Refining a minibinder against a bacterial asparagine synthetase domain-containing protein

The binder covers two adjoining surfaces of its target, a bacterial asparagine synthetase domain-containing protein. One is an exposed strand edge preceded by a proline-containing loop, and the other is a helical face where aromatic side chains lie among arginines. The 76-residue binder pairs its third strand with that edge and lays its first helix across the face. All structures and binding outcomes described here are computed, and none has been measured.

Target sequence: MRYLLQPIPFSVRAYSLPDLFAGKLHAVLFRKWGSRVKGRDWYDMVWFAGRHPSVSLTHLEQRMRQSGNWTEPKSLDAADLRRLLLDAVARLDIDQARAEVVPFVRDRRALDVWSAGFFTDVIGRITPASGTGDKP

Starting binder sequence: DDEEEEEDLIDYAEDIALDILMEEEVDNLEASSHNFTTYVVEFPFNGHRYLAEFTVRFDPESGEIYQVTLTVYRLQ

Predicted structure:
């Protein structure tokens, strides 16, 4: 142990952008806010939806099952995701979330549009990358 | 145990990688000469220090990001 070469890889992961987006959506839905502010996850979601809206539902489902947040036998589908995100919008204190993000954004005007309607529109842009669930 | 700790660590490192991806606007970089870019960040987690190395790979024809590799090292 003393003469192990350093650094020694502890873990390696490879992601597509739809996989990374799935991880961000999992954080939006289920993160318990340790060292990260809640508003930042929502800001990240907006960034993905505008730039890279394709999401891996398979990867998201895997994370949700691992975290105990998806226990049904059925696969997570796009309607399930939309429902979960709309419920999250309804619970979000948008003014607080905006205030939390202000220190971290270059253009504060990007936050002026934040509203329940805005987030509903953002959620509507999210598209499944693949795996619509229909198999031959 | 070790698998549970590793997953928590990886989740934390993913957030760091996403922060840099967004702050550096990596998806807008003209990385045509190298087809990839690599970022390295040292961070504390559960009483230990770690190094996250993440490499963003670009399709040489489209310029689009097609993969991100995250490697986490434990420092001593």
């Amino acid at each position: 142990m003393r003469y192990l070469l350093q650094p020694i890889p502890f873990s390696v992961r490879a992601y597509s952008l739809p996989d990374l987006f799935a991880g961000k959506l999992h954080a939006v839905l289920f993160r318990k806010w340790g060292s990260r502010v809640k508003g930042r996850d929502w800001y990240d979601m907006v960034w993905f939806a505008g730039r890279h809206p394709s999401v891996s539902l398979t990867h998201l489902e895997q994370r949700m099952r691992q975290s105990g947040n998806w226990t049904e036998p059925k696969s997570l589908d796009a309607a399930d995701l939309r429902r979960l995100l709309l419920d999250a919008v309804a619970r979000l204190d948008i003014d607080q979330a905006r205030a939390e993000v202000v220190p971290f954004v270059r253009d504060r005007r990007a936050l002026d549009v934040w509203s329940a309607g805005f987030f509903t529109d953002v959620i509507g842009r999210i598209t499944p990358a693949s795996g619509t669930g229909d198999k031959p | 145990d070790d698998e549970e700790e590793e997953e928590d660590l990886i989740d934390y490192a993913e957030d760091i990688a996403l922060d840099i991806l967004m702050e550096e606007e990596v998806d807008n970089l003209e990385a045509s000469s190298h087809n990839f870019t690599t970022y390295v960040v040292e961070f504390p987690f559960n009483g230990h220090r770690y190094l996250a190395e993440f490499t963003v790979r670009f399709d040489p024809e489209s310029g689009e990001i097609y993969q991100v590799t995250l490697t986490v090292y434990r420092l001593q």

Each round makes replacements in the parent sequence, meaning the best design so far, and is compared with it.

Round 1 makes E23N and I65L, and the result is inferior by the score. In a binder loop, Leu65 rests against target Leu17 just as isoleucine does. In the helix, Asn23 gives up a negative charge near target Arg40 and Arg106, which may cost some attraction. Binder Asp27 also loses its contact with target Trp47.

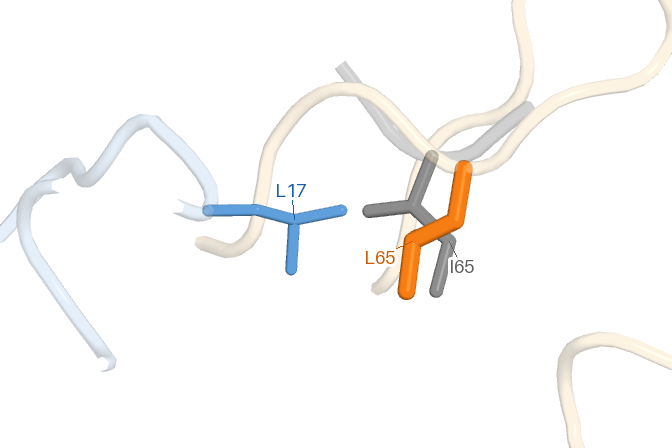
I65L is shown beside target Leu17, with the old side chain gray, the new one orange and the target blue. Throughout, dashed lines are the polar contacts of just the one model drawn; the text goes by what most predictions agree on, which may be fewer bonds.

Round 2, with D1S and Y73F, is superior by the score and becomes the parent sequence. Binder position 1 has no lasting target contact in either form. On the third strand, Phe73 keeps tyrosine's contacts with target Pro7, Ile8 and Pro9. Dropping the hydroxyl plausibly suits this nonpolar loop, although the two replacements cannot be separated.

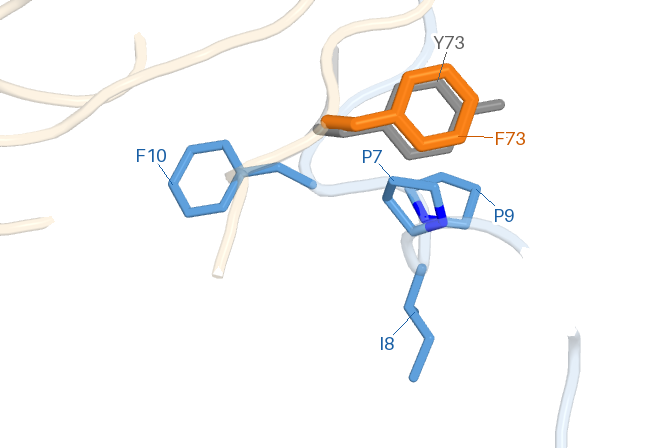
Y73F is shown with target Pro7, Ile8, Pro9 and Phe10.

In round 3, E14K and E25K prove inferior by the score. Binder Glu14, in the helix, hydrogen-bonds to target Tyr15 and forms a salt bridge with Arg63. Lysine loses both interactions and simply lies against target Tyr15 and Leu20. Binder loop position 25 makes no steady contact, but nearby Asp27 loses several, so either charge reversal could be responsible.

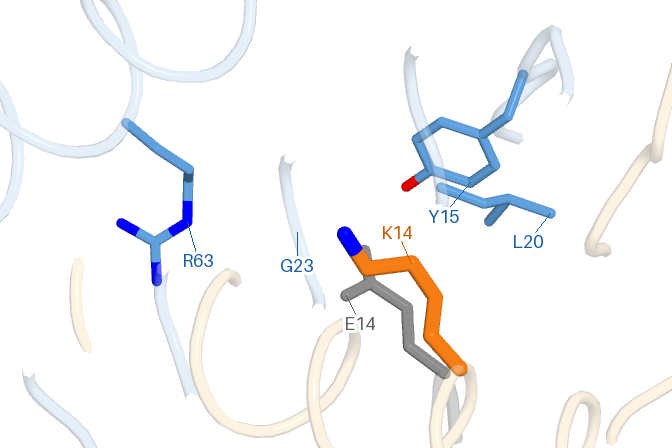
E14K is shown with target Tyr15, Leu20, Gly23 and Arg63.

Round 4 tries T71V and L75R on the third strand and comes out about level by the score. Binder Val71 keeps threonine's contact with target Pro9 and adds Val12, while Arg75 loses leucine's faint touch on target Pro7. The extra nonpolar contact brings no net gain, and neither replacement is kept.

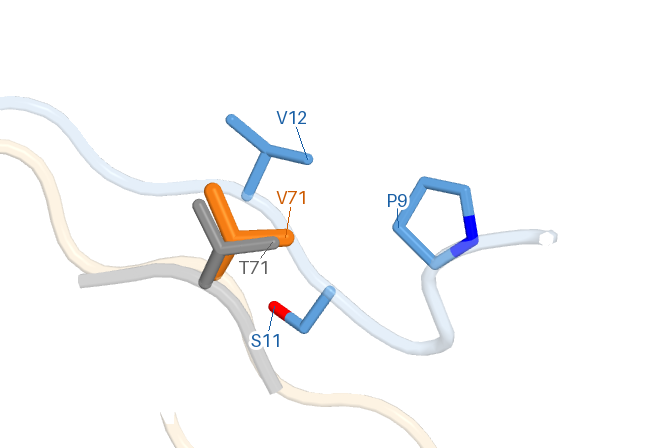
T71V is shown with target Pro9, Ser11 and Val12.

With L9F and R74Y, round 5 is far inferior by the score. Leu9, in the binder helix, sits against target Phe10, whereas the larger phenylalanine only grazes it. On the strand, Tyr74 meets that ring more fully than arginine does, but binder Glu6 and Ile10 lose contacts with the target strand. The added bulk may disturb how the helix sits.

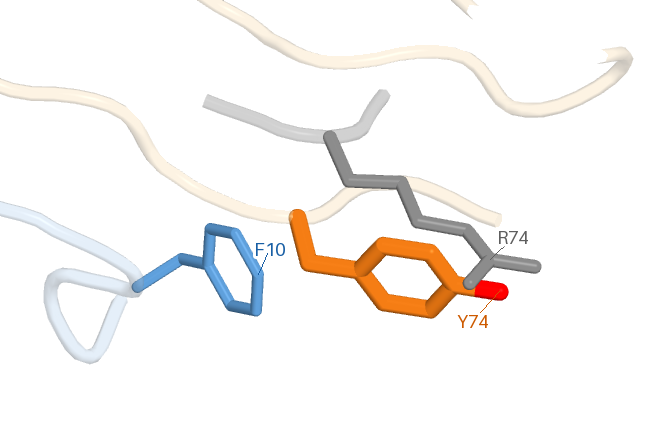
R74Y is shown with target Phe10.

Round 6 introduces L18Y and E25N, which are inferior by the score. Binder Leu18, in the helix, touches target Phe48. Tyrosine keeps that contact, adds Leu20 and Lys24, and hydrogen-bonds to their backbone. Asn25 stays off the target. However, binder Met22 loses target Tyr43 and binder Asp27 no longer rests on His52, so local gains may be paid for farther along.

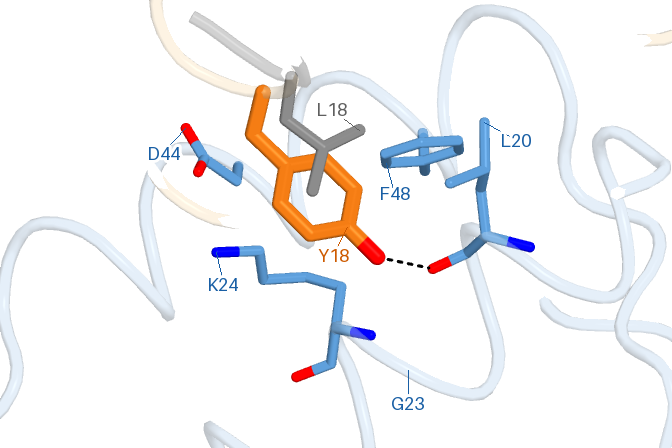
L18Y is shown with target Leu20, Lys24, Asp44 and Phe48.

L9I and E25S leave round 7 far inferior by the score. Binder Ile9 still meets target Phe10, and Ser25, like glutamate, has no steady partner. Yet binder Asp27 loses its contact with target Trp47, its salt bridge to Arg51 and its hydrogen bond to His52. Every replacement of Glu25 has coincided with losses at Asp27, suggesting that it helps position the loop, though it is never changed alone.

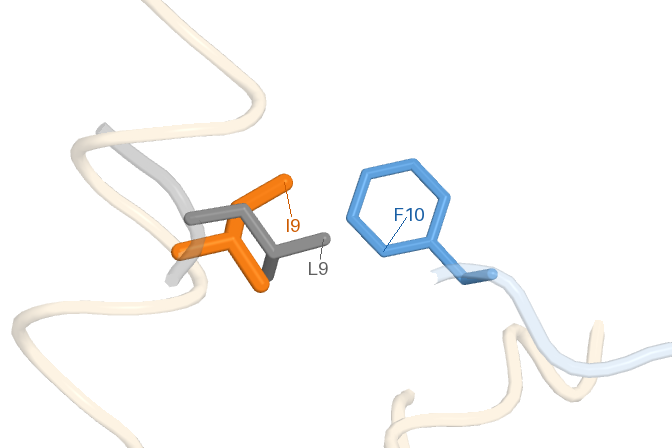
L9I is shown with target Phe10.

Round 8 combines D19W and R74W for a near tie by the score. Binder Asp19 pairs with target Arg40 but sits near the like-charged Asp44; tryptophan instead leans on Arg40 and hydrogen-bonds to Asp44. Binder Trp74 exchanges arginine's glancing contacts for packing and a backbone hydrogen bond with target Ile8. These gains may merely offset the lost salt bridge, and the parent sequence stands.

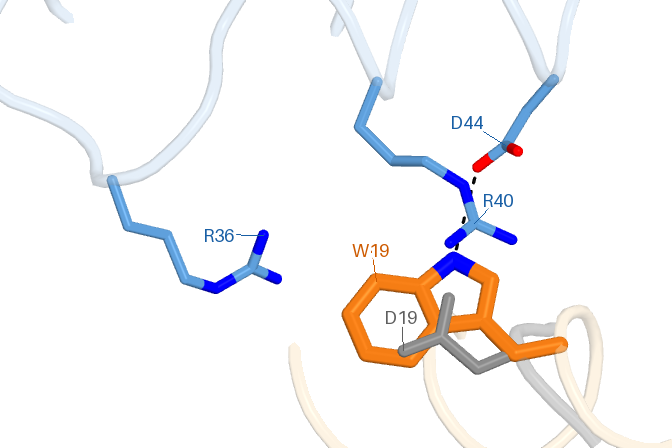
D19W is shown with target Arg36, Arg40 and Asp44.

In round 9, M22I and N28R are superior by the score, and both are carried forward. In the binder helix, Ile22 retains methionine's contacts with target Asp44 and Trp47 but drops Tyr43. In the loop, Arg28 lies against target Arg51, which asparagine hardly reaches. Arginines can stack their flat ends despite sharing a charge, which may explain why this is tolerated. Binder Glu23 also gains a salt bridge to target Arg106. Neither replacement can be credited alone.

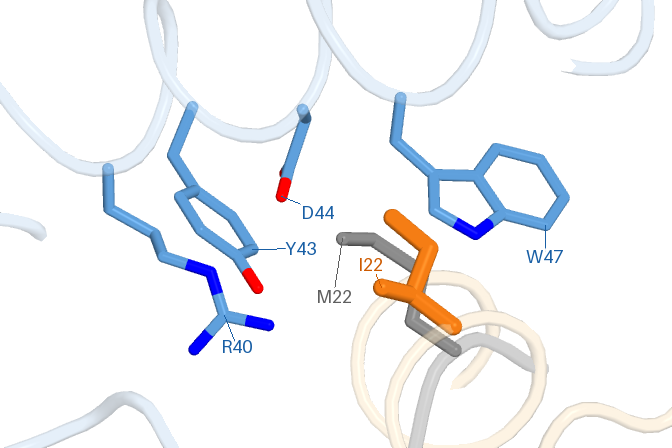
M22I is shown with target Arg40, Tyr43, Asp44 and Trp47.

Round 10 makes Q67K and L70I, with essentially no change by the score. Binder position 67 only brushes target Ala14 and Tyr15 either way. Ile70 preserves leucine's backbone hydrogen bond with target Arg13 and its contact with Tyr15, as expected when strands pair through the main chain. The pair is not adopted.

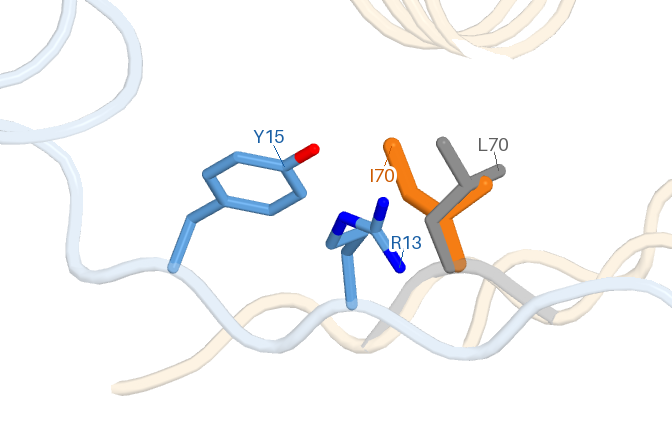
L70I is shown with target Arg13 and Tyr15.

The helix replacements Y12E and D19S make round 11 inferior by the score. Binder Glu12 gains a salt bridge to target Arg31, where tyrosine has no steady contact. Ser19 trades salt bridges with target Arg36 and Arg40 for hydrogen bonds to Lys24, Arg36 and Asp44. Binder Glu14, Glu23 and Asp27 lose salt bridges too. Since round 8 tolerates losing Asp19, this wider disruption may matter more.

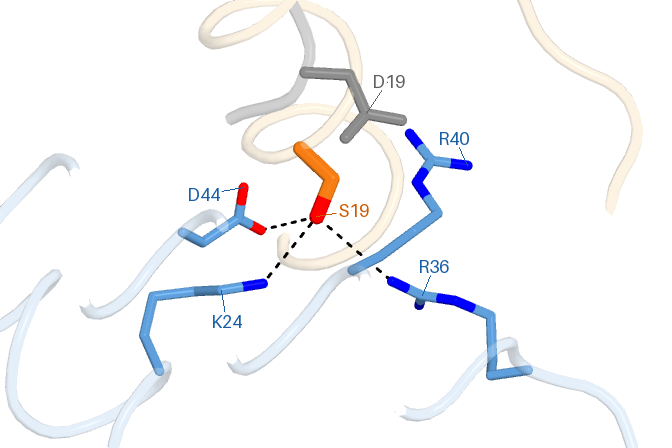
D19S is shown with target Lys24, Arg36, Arg40 and Asp44.

Round 12, carrying L18I and E53P, roughly matches the parent sequence by the score. Binder Ile18 stays on target Phe48 while exchanging Leu20 for Asp44. Position 53, on the binder's second strand, has no steady target contact before or after. The interface appears to accommodate the shift, but the parent sequence is unchanged.

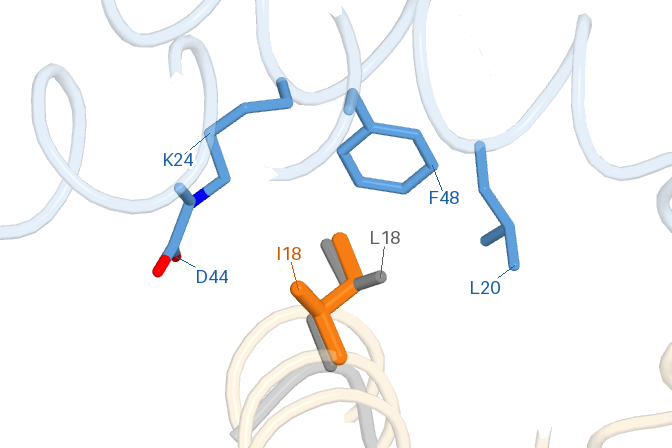
L18I is shown with target Leu20, Lys24, Asp44 and Phe48.

In round 13, D11Y and L21I are about even by the score. Binder Tyr11 rests against target Arg63 in place of aspartate's salt bridge, and Ile21 largely withdraws from target Trp47. An aromatic ring can interact favorably with arginine, which may make up for the lost charge pair. Neither helix replacement is retained.

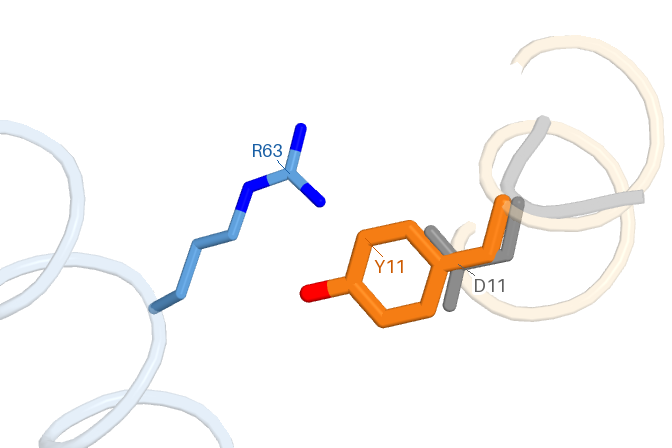
D11Y is shown with target Arg63.

Round 14 joins L18I, L70I and V72I in a design that is superior by the score and becomes the parent sequence. Binder Ile18 leaves target Leu20 and touches Lys24, Asp44 and Phe48, while Ile70 keeps leucine's contacts. Ile72 maintains backbone hydrogen bonds with target Phe10 and Ser11, and its larger side chain now presses against Ser11. The level results of rounds 10 and 12 point toward V72I, but the three may act together.

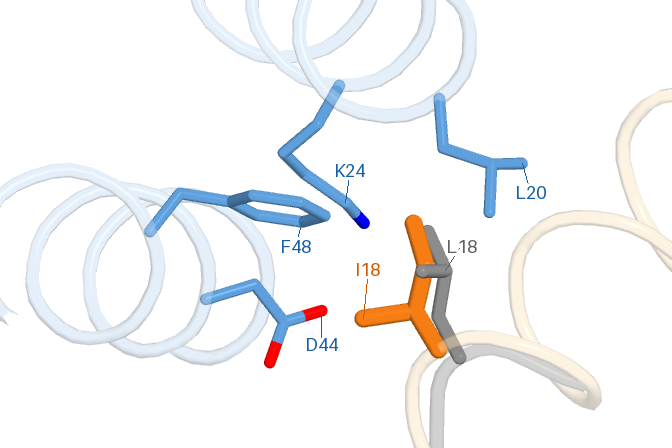
L18I is shown among target Leu20, Lys24, Asp44 and Phe48.

Round 15 brings D15A and D27E and is far inferior by the score. Binder Asp15 forms salt bridges with target Lys24, Arg31 and Arg36, whereas alanine merely touches Arg36. Binder Glu27 keeps aspartate's charge but loses its hold on target Trp47, Arg51 and His52, suggesting that side-chain length matters here. Either loss could be costly.

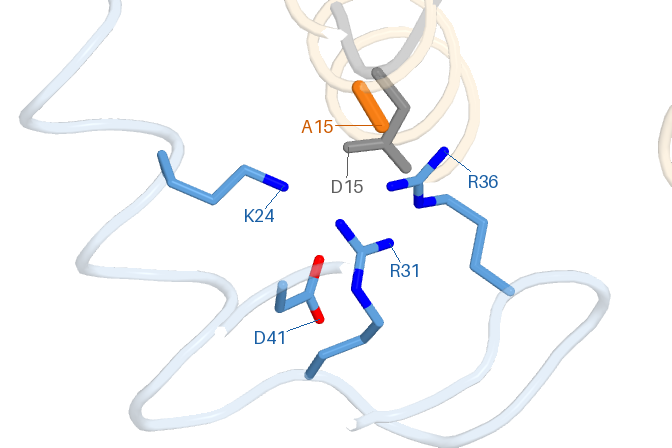
D15A is shown with target Lys24, Arg31, Arg36 and Asp41.

I65V, Q67K and V68I give round 16 a design that is inferior by the score. Binder Val65 still touches target Leu17, but Lys67 loosens glutamine's contact with Ala14. Binder Ile68 keeps the backbone hydrogen bond to target Tyr15 while losing valine's contact with Leu20. This end of the strand probably fits less closely.

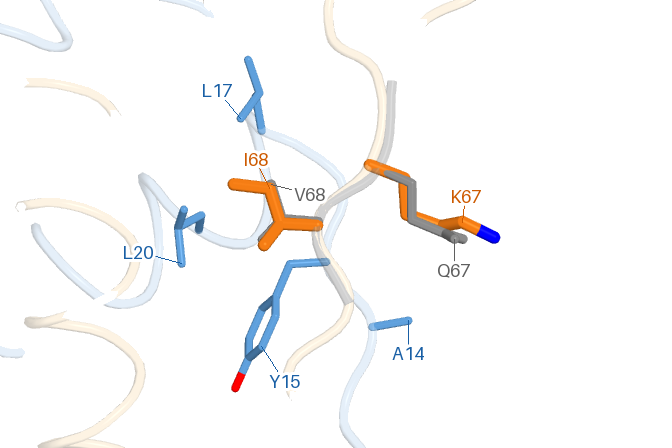
V68I and Q67K are shown with target Ala14, Tyr15, Leu17 and Leu20.

Round 17 tests I65W and F73W, and by the score it is far inferior. Binder Trp65 remains against target Leu17. Trp73 keeps target Pro9 and reaches Gln6, but gives up Pro7 and Ile8, and binder Ile72 loses its packing against Ser11. The larger ring may fit this target loop poorly, though position 65 could contribute as well.

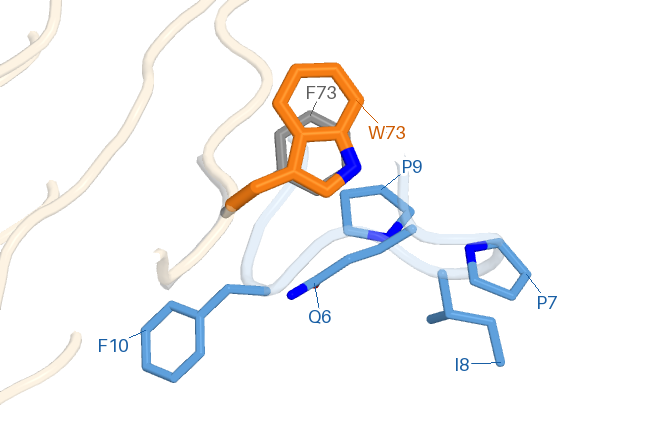
F73W is shown with target Gln6, Pro7, Ile8, Pro9 and Phe10.

The best design overall comes from round 14 and carries D1S, L18I, M22I, N28R, L70I, V72I and Y73F. It is far superior to the start by the score, and its interface is predicted with confidence.

Final binder sequence: SDEEEEEDLIDYAEDIAIDILIEEEVDRLEASSHNFTTYVVEFPFNGHRYLAEFTVRFDPESGEIYQVTITIFRLQ

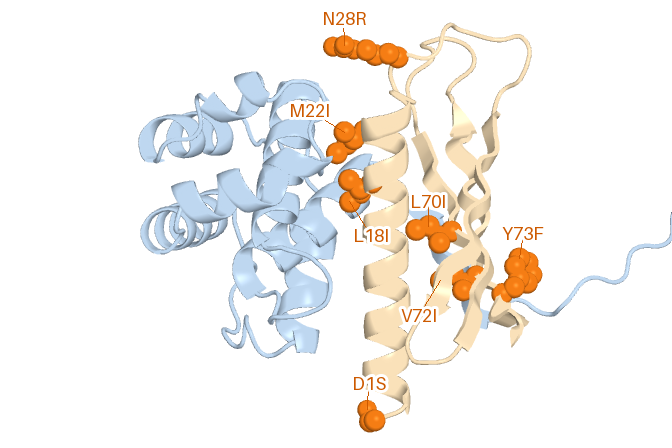
The final complex is shown with the target pale blue, the binder pale orange and the side chains that differ from the start as orange spheres.

Along the target's strand edge, the predictions favor backbone pairing through binder positions 68, 70 and 72, with valine, isoleucine and isoleucine, whose branched side chains suit strands. They also favor Phe73 against the target's Pro7 to Pro9 loop, Leu9 against target Phe10 and Ile65 against target Leu17.

On the helical face, the predictions favor medium-sized nonpolar side chains at binder positions 18 and 22, against target Phe48 and Trp47, surrounded by acidic ones. Binder Glu14 serves target Tyr15 and Arg63, Asp15 meets the target's basic cluster, and Asp27 engages target Trp47, Arg51 and His52, with binder Arg28 alongside. Every round that erodes Asp27's contacts is inferior by the score, while binder positions 11 and 19 appear to tolerate aromatic rings.

The predictions disfavor designs that remove the acids at binder positions 14, 15 or 25, lengthen Asp27, replace Leu9 or Ile65, or put tyrosine at 18 or tryptophan at 73. Because replacements always arrive together, each of these single-position preferences remains an inference.